# Substitutions in a minibinder against the DNA glycosylase AlkD

Target, 3-methyladenine DNA glycosylase AlkD from Virgibacillus: MVETRKTLESFVYQLGDENFRGAIETLKELGTGARNTPKSPVKNKAIEYVISTVQDKSRLKDMAIKLAEFEDATAKEIAAHLLMSVYDEYPRQVSNVLRSLANDENWEVREWVAGACGEILTNHFELFYEDIKSWTRDNSENVRRAASIAAMYAGKKRKEEYGEPLLDIVELLLTDSNPYVKKNLGQFAIGDGLLRYYPSKVLARLDKWIEISDENARWNIAKIFSSAEGMKYICEAESIIKILLHDERYKVKKAIDSTLNKAIKKNPELVNGLTIKVKQ

Starting minibinder, 64 residues: MSEKAKKLLKLIREIEAQGFPDGHSYLKVLLERHGHNGDIEGIVKLTDDQLDELIDFFEDFLND

Here is the predicted structure of the unmutated complex.
Amino acid sequence: MVETRKTLESFVYQLGDENFRGAIETLKELGTGARNTPKSPVKNKAIEYVISTVQDKSRLKDMAIKLAEFEDATAKEIAAHLLMSVYDEYPRQVSNVLRSLANDENWEVREWVAGACGEILTNHFELFYEDIKSWTRDNSENVRRAASIAAMYAGKKRKEEYGEPLLDIVELLLTDSNPYVKKNLGQFAIGDGLLRYYPSKVLARLDKWIEISDENARWNIAKIFSSAEGMKYICEAESIIKILLHDERYKVKKAIDSTLNKAIKKNPELVNGLTIKVKQ
Amino acid sequence: MSEKAKKLLKLIREIEAQGFPDGHSYLKVLLERHGHNGDIEGIVKLTDDQLDELIDFFEDFLND
Repeated sequence: MVETRKTLESFVYQLGDENFRGAIETLKELGTGARNTPKSPVKNKAIEYVISTVQDKSRLKDMAIKLAEFEDATAKEIAAHLLMSVYDEYPRQVSNVLRSLANDENWEVREWVAGACGEILTNHFELFYEDIKSWTRDNSENVRRAASIAAMYAGKKRKEEYGEPLLDIVELLLTDSNPYVKKNLGQFAIGDGLLRYYPSKVLARLDKWIEISDENARWNIAKIFSSAEGMKYICEAESIIKILLHDERYKVKKAIDSTLNKAIKKNPELVNGLTIKVKQ
Repeated sequence: MSEKAKKLLKLIREIEAQGFPDGHSYLKVLLERHGHNGDIEGIVKLTDDQLDELIDFFEDFLND
């Protein structure tokens, strides 16, 4: 307890001294994970301590921006969360830094940034929503993917008024042809994410989405049902399943055939209610 | 750690080797959903059913 506080005091001092390497090494004294980085509880305590002890929001913002530029994944993660705490005061600067970090070459940074963006979206929806929506049109597939993941994270709170706007975000990505975006969308951000949080709204949107003729959109719809959550709705969505099965495009046929076969193998009851024959 | 946890780590490494280093996103979300921090070390806290869910997802991810 006293030892932990002294370590956190040293951490904040070193951040203020711009000794970022020293600051990160100090946190490791409280526990490290498999990649020789501070554990999540340690990072959470460090973030909380900085926010509670650095009272000047301008100083905290400047410190966080500089930390975000340091070439260390833990530093960038901490920076993203510190920037969250000053979003109200500096929304444009915070948004710009987070967009840059969403395109970081390190996948762990991109994940933690998407999480931070989801939290900001949850707490500052009206102000941050248009930024996230604009990310769906970014030239970087990393930024476009981050928009879908941030929307999924914001959905975890299950706020009724957020459901349709969050579905609007992922809808803009349905036609994206990039593999990084696609593999994280239908099966993940929608199927295991937003469908879990807003089942009635997602199921209703399928009637709209199936009218999108684009091959990538149809592929993504099929992949919704390949998720653990999505499989539960195969029979309920039979009209959608029928359309996918009659699509003449190979990738769509393969996606829905594979999805149904996976569901049968896992539990035949997931498909027993279908009136059409499911071919093996 | 369990044999299923070892299998899961091997799948994650295989996905990384194929140029999709973000296979960990789903793991992180599942860990957090079950009240754990999003660290990969949280795998040891998952039940066999939760590990099976992740293994199924990552096997599908590799085959797409």

The site combines aromatic target residues, including Trp107 and Phe188, with charged ones, including Glu111, Arg145, Asp192 and several lysines. The binder meets it mainly through helices 2 and 4. All structures and effects on binding described here come from computation rather than experiment. Each mutant is compared with the baseline, the best design up to that point.

## 1. p.Ser25Asp

Binder Ser25, in helix 2, hydrogen-bonds to target Glu111 and Arg145 and lies against Glu111 and Phe188. Predicted affinity decreases sharply. The mutant cannot be placed reliably on the target, plausibly because the new carboxylate is repelled by Glu111 and costly to shield from water.

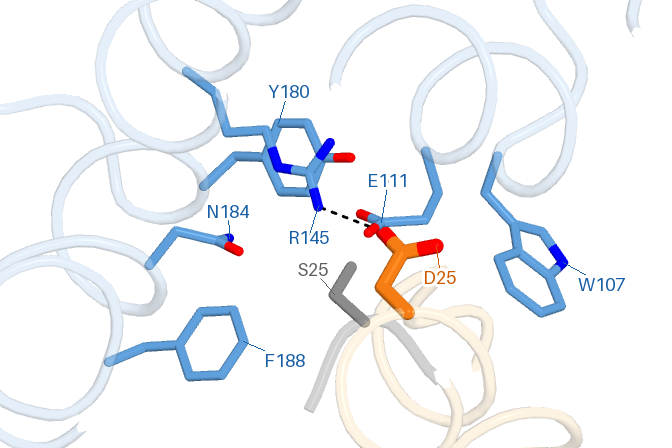
Binder p.Ser25Asp, with the old side chain gray, the new one orange, and target residues including Glu111, Arg145 and Phe188 blue. In every panel, a dashed line is a polar contact in that particular model; the text follows the consensus of the predictions, so the two can differ.

## 2. p.Asp60Arg

In helix 4, binder Asp60 hydrogen-bonds to target Gln187 and rests against Lys262, forming a salt bridge. The mutant ranks far worse. No dependable bound structure emerges, and the charge reversal probably turns attraction to a lysine-rich patch into repulsion.

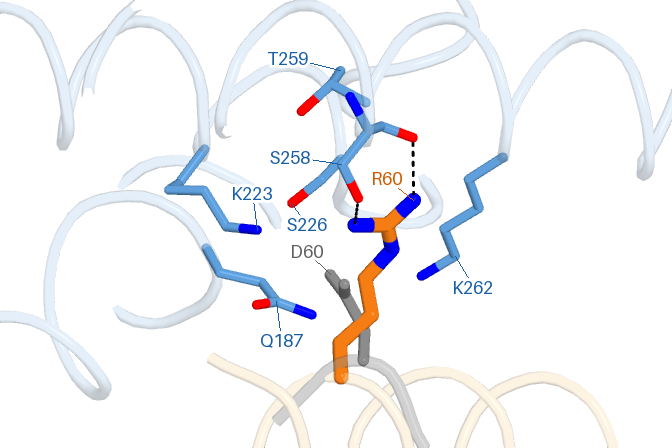
Binder p.Asp60Arg with target Gln187, Lys223 and Lys262.

## 3. p.Phe20Arg

Phe20, in the binder loop before helix 2, contacts target Pro179. Arginine brings a large decrease in predicted affinity. Its contacts are uncertain, but a flexible cation may be a poor replacement for a nonpolar ring, especially near target Lys183.

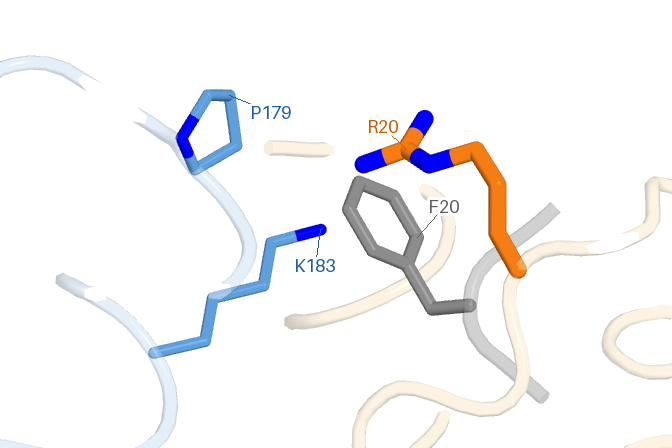
Binder p.Phe20Arg with target Pro179 and Lys183.

## 4. p.Arg33Met

Binder Arg33, in helix 2, forms a salt bridge with target Asp192 and a hydrogen bond to its backbone, while lying against the like-charged Arg196. This mutant ranks worse, and its binding geometry is unresolved. Methionine cannot make either polar interaction, a loss that apparently outweighs any relief from repulsion.

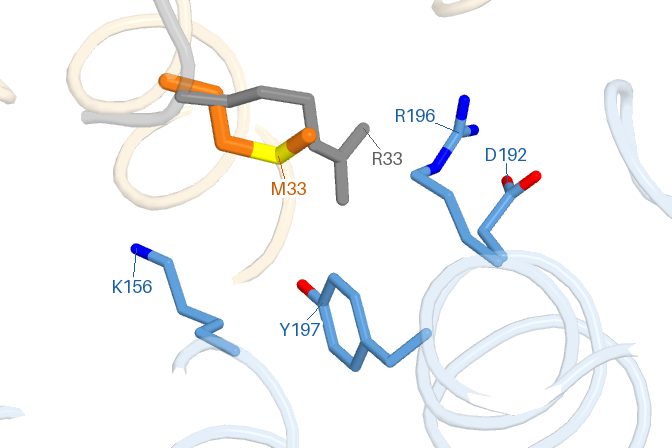
Binder p.Arg33Met with target Asp192 and Arg196.

## 5. p.Ile40Leu

Ile40, in binder helix 3, only grazes target Ala34. Predicted affinity is essentially unchanged, so isoleucine stays. Leucine makes no lasting target contact, while binder Asp39 loses its hydrogen bond to target Ser40 and binder Asp60 its packing against target Lys262. A conservative exchange at the periphery seems to matter little.

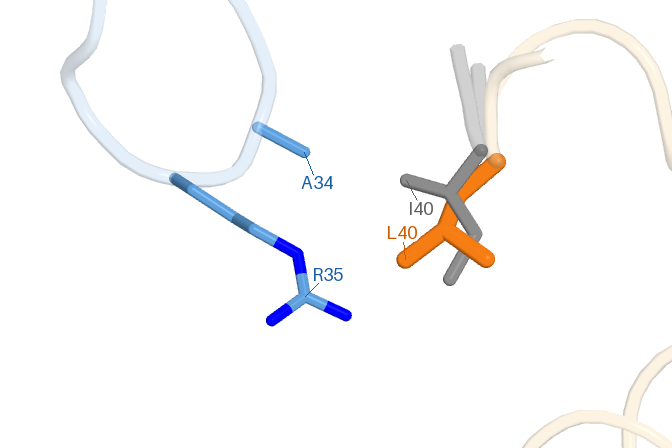
Binder p.Ile40Leu with target Ala34 and Arg35.

## 6. p.Phe57Asp

Binder Phe57 extends from helix 4 onto target Gln187 and Phe188. With aspartate, the design ranks far worse and yields no trustworthy complex. The likely cause is the exchange of a broad hydrophobic contact for a short, charged group that prefers water.

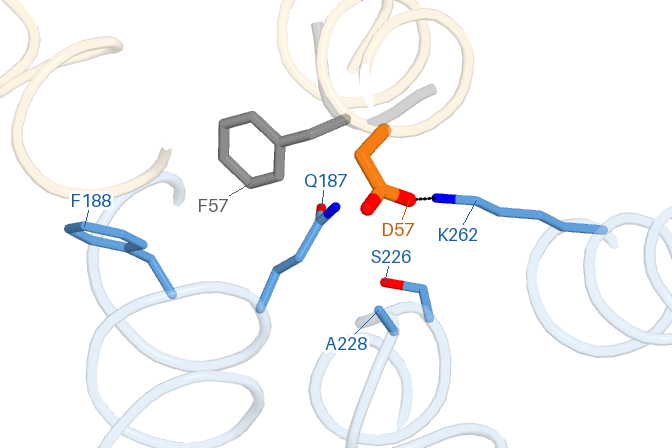
Binder p.Phe57Asp with target Gln187 and Phe188.

## 7. p.Ser25Lys

The baseline retains Ser25, whose hydrogen bonds reach target Glu111 and Arg145 beside Phe188. Lysine decreases predicted affinity steeply, and its contacts cannot be assigned. Since both charges fare badly, a position between opposite target charges may need a neutral side chain. Lysine's length could also cause crowding.

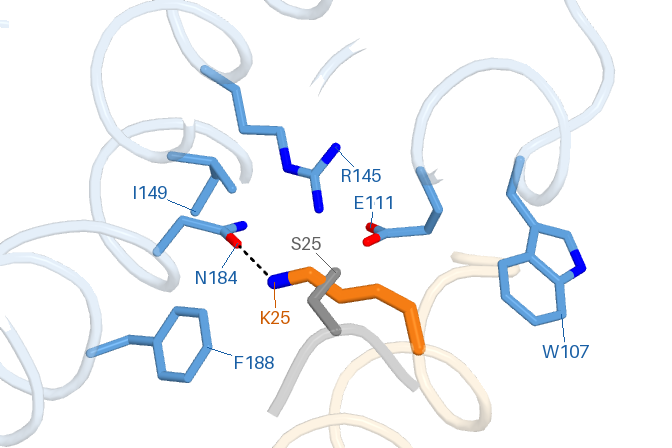
Binder p.Ser25Lys with target Glu111, Arg145 and Phe188.

## 8. p.Lys28Tyr

Lys28, in binder helix 2, makes marginal contact with target Trp112 and Tyr153. The mutant ranks about level with the baseline and is not kept. Tyrosine merely brushes target Glu111 and Trp112, and binder Pro21 loses its packing against target Trp107. Neither side chain appears engaged enough to contribute much.

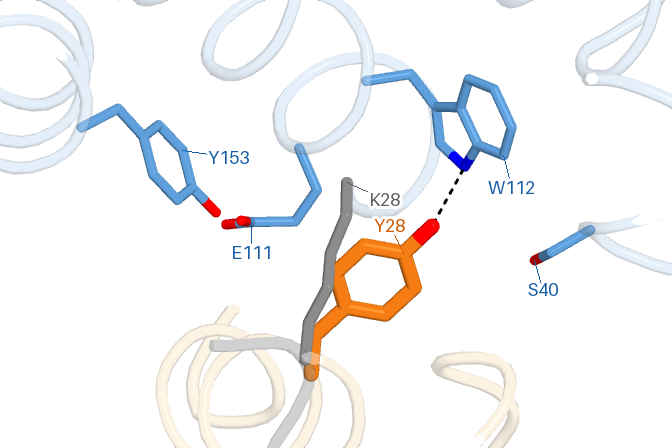
Binder p.Lys28Tyr with target Glu111, Trp112 and Tyr153.

## 9. p.Glu41Arg

Binder Glu41, in helix 3, lies against target Gly33 and Ala34 and hydrogen-bonds to the Ala34 backbone. Predicted affinity holds steady, and the baseline stands. Arginine finds no stable partner. The contact of binder Ser25 with target Phe188 also lapses, as does the bond from binder Asp39 to target Ser40. The helix 3 contacts therefore seem dispensable.

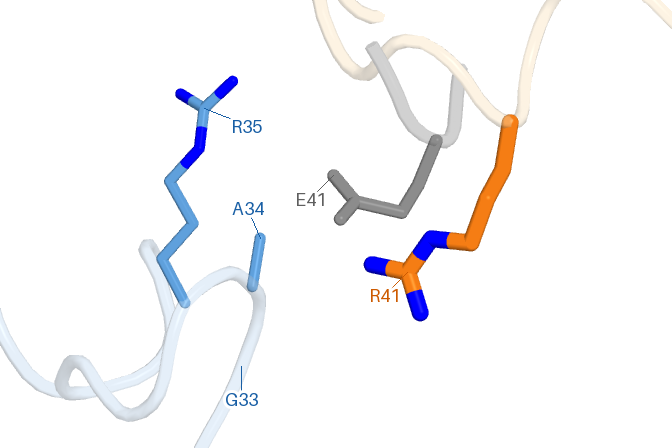
Binder p.Glu41Arg with target Gly33, Ala34 and Arg35.

## 10. p.Asp56Gln

Asp56, in binder helix 4, forms a salt bridge with target Lys266. The substitution decreases predicted affinity. The bound arrangement is uncertain, but a neutral amide presumably gives up useful attraction to the target's lysines.

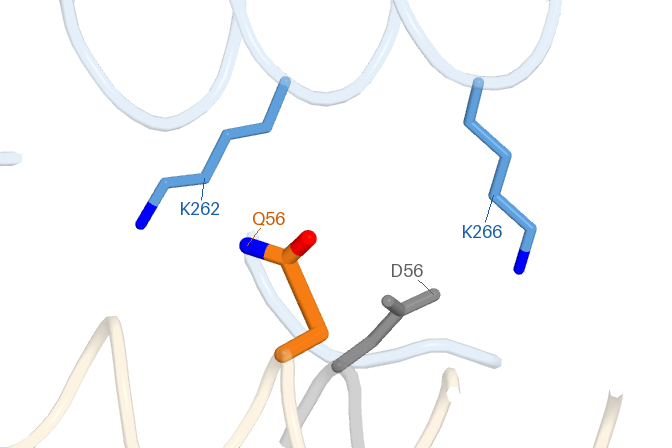
Binder p.Asp56Gln with target Lys262 and Lys266.

## 11. p.Leu54Ala

Binder Leu54, also in helix 4, has no persistent contact with the target. The mutant ranks far better and becomes the baseline. Alanine likewise makes no steady contact. Elsewhere, binder Asp60 gains a hydrogen bond to target Ser226, while binder Phe20, Tyr26 and Asp60 lose packing against target Pro179, Asp192 and Lys262, respectively. A smaller side chain may let helix 4 settle differently, but these contacts do not explain so large a gain.

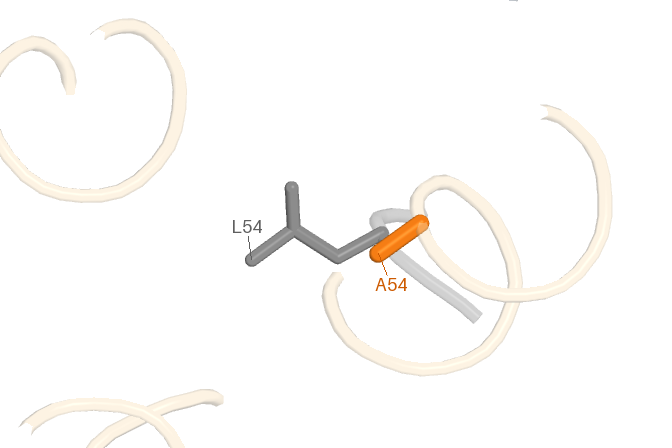
Binder p.Leu54Ala, with no target residue close enough to draw.

## 12. p.Phe61Ser

In helix 4, binder Phe61 leans on target Lys183, and the two also share a backbone hydrogen bond. Predicted affinity is about the same as for the p.Leu54Ala baseline, so phenylalanine remains. Serine preserves the hydrogen bond without the packing, suggesting that the ring adds little.

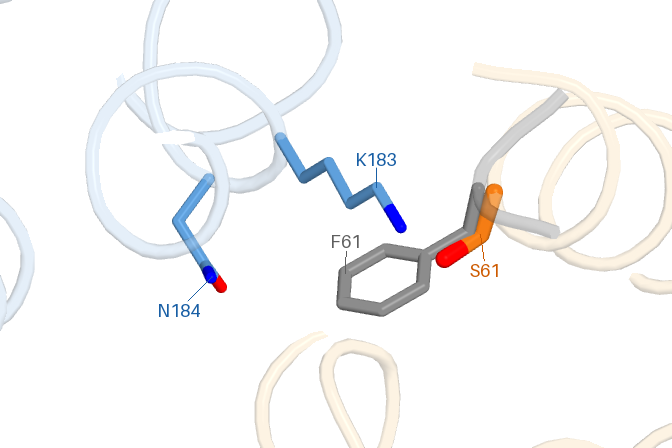
Binder p.Phe61Ser with target Lys183 and Asn184.

## 13. p.Leu8Ala

Leu8, in binder helix 1, has no consistent target partner. Predicted affinity increases, and the substitution joins p.Leu54Ala in the baseline. Alanine has no such partner either, but binder Phe20 regains target Pro179 and now also meets Tyr180 and Lys183. The benefit is probably indirect, perhaps through internal repacking that repositions the loop after helix 1.

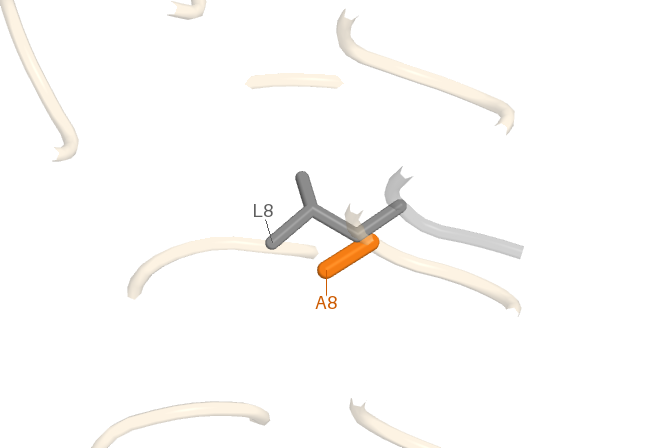
Binder p.Leu8Ala, with no target residue near enough to show.

## 14. p.Ser25Asn

In the current baseline, binder Ser25 hydrogen-bonds to target Glu111 and Arg145 and touches Phe188. The mutant ranks about the same, and serine is retained. Asparagine bonds to and lies against Glu111 but gives up the other contacts, while binder Pro21 gains packing against target Arg145. Its tolerance suggests that neutrality matters more than serine's exact bonds, although aspartate and lysine are assessed on an earlier baseline.

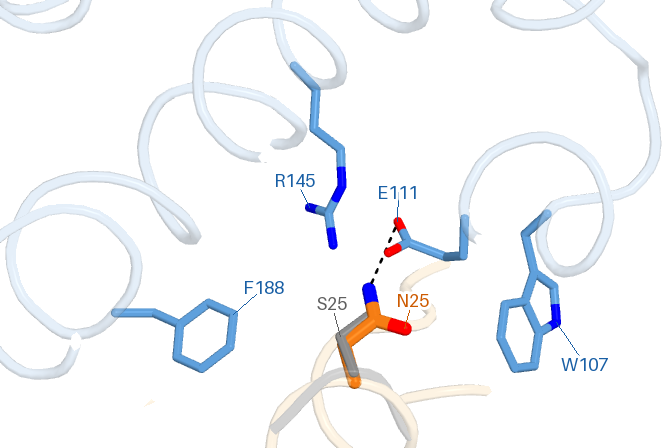
Binder p.Ser25Asn with target Glu111, Arg145 and Phe188.

## The final design and what the target favors

The best design, p.Leu8Ala + p.Leu54Ala, ranks far better than the start and has a confidently predicted interface.

Final sequence: MSEKAKKALKLIREIEAQGFPDGHSYLKVLLERHGHNGDIEGIVKLTDDQLDEAIDFFEDFLND

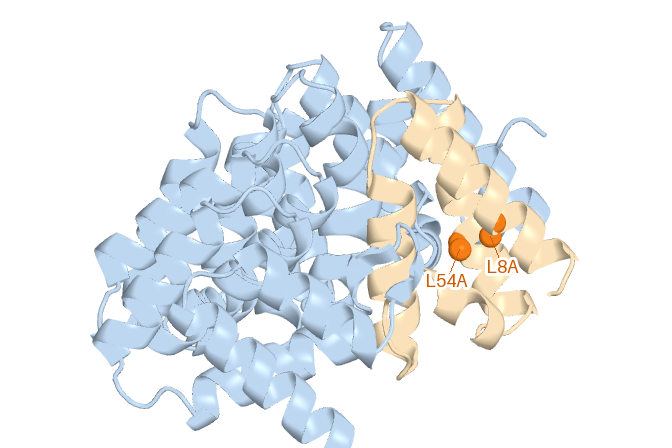
The final complex, with the target pale blue, the binder pale orange, and the side chains of binder Ala8 and Ala54 as orange spheres.

Around helix 2, the predictions favor a nonpolar ring at binder position 20, against target Pro179 and Tyr180, and a compact, neutral, polar residue at 25, beside target Glu111 and Arg145. Arginine at binder position 33 pairs with target Asp192. Binder Asp22 also pairs with target Arg145, and binder Tyr26 and Val29 cover target Phe188, though no mutant tests their importance.

Along helix 4, they favor phenylalanine at binder position 57, against target Gln187 and Phe188, and acidic residues at 56 and 60 near the target's lysines, although the Asp56 salt bridge is not among the final contacts. Alanine is preferred to leucine at binder positions 8 and 54, so residues without direct target contacts deserve attention. Binder positions 28, 40, 41 and 61 tolerate the substitutions tried, without predicted gain.

The changes that the predictions disfavor in the binder are a charge at 25, charged replacements for Phe20 or Phe57, and loss or reversal of the complementary charges at 33, 56 and 60.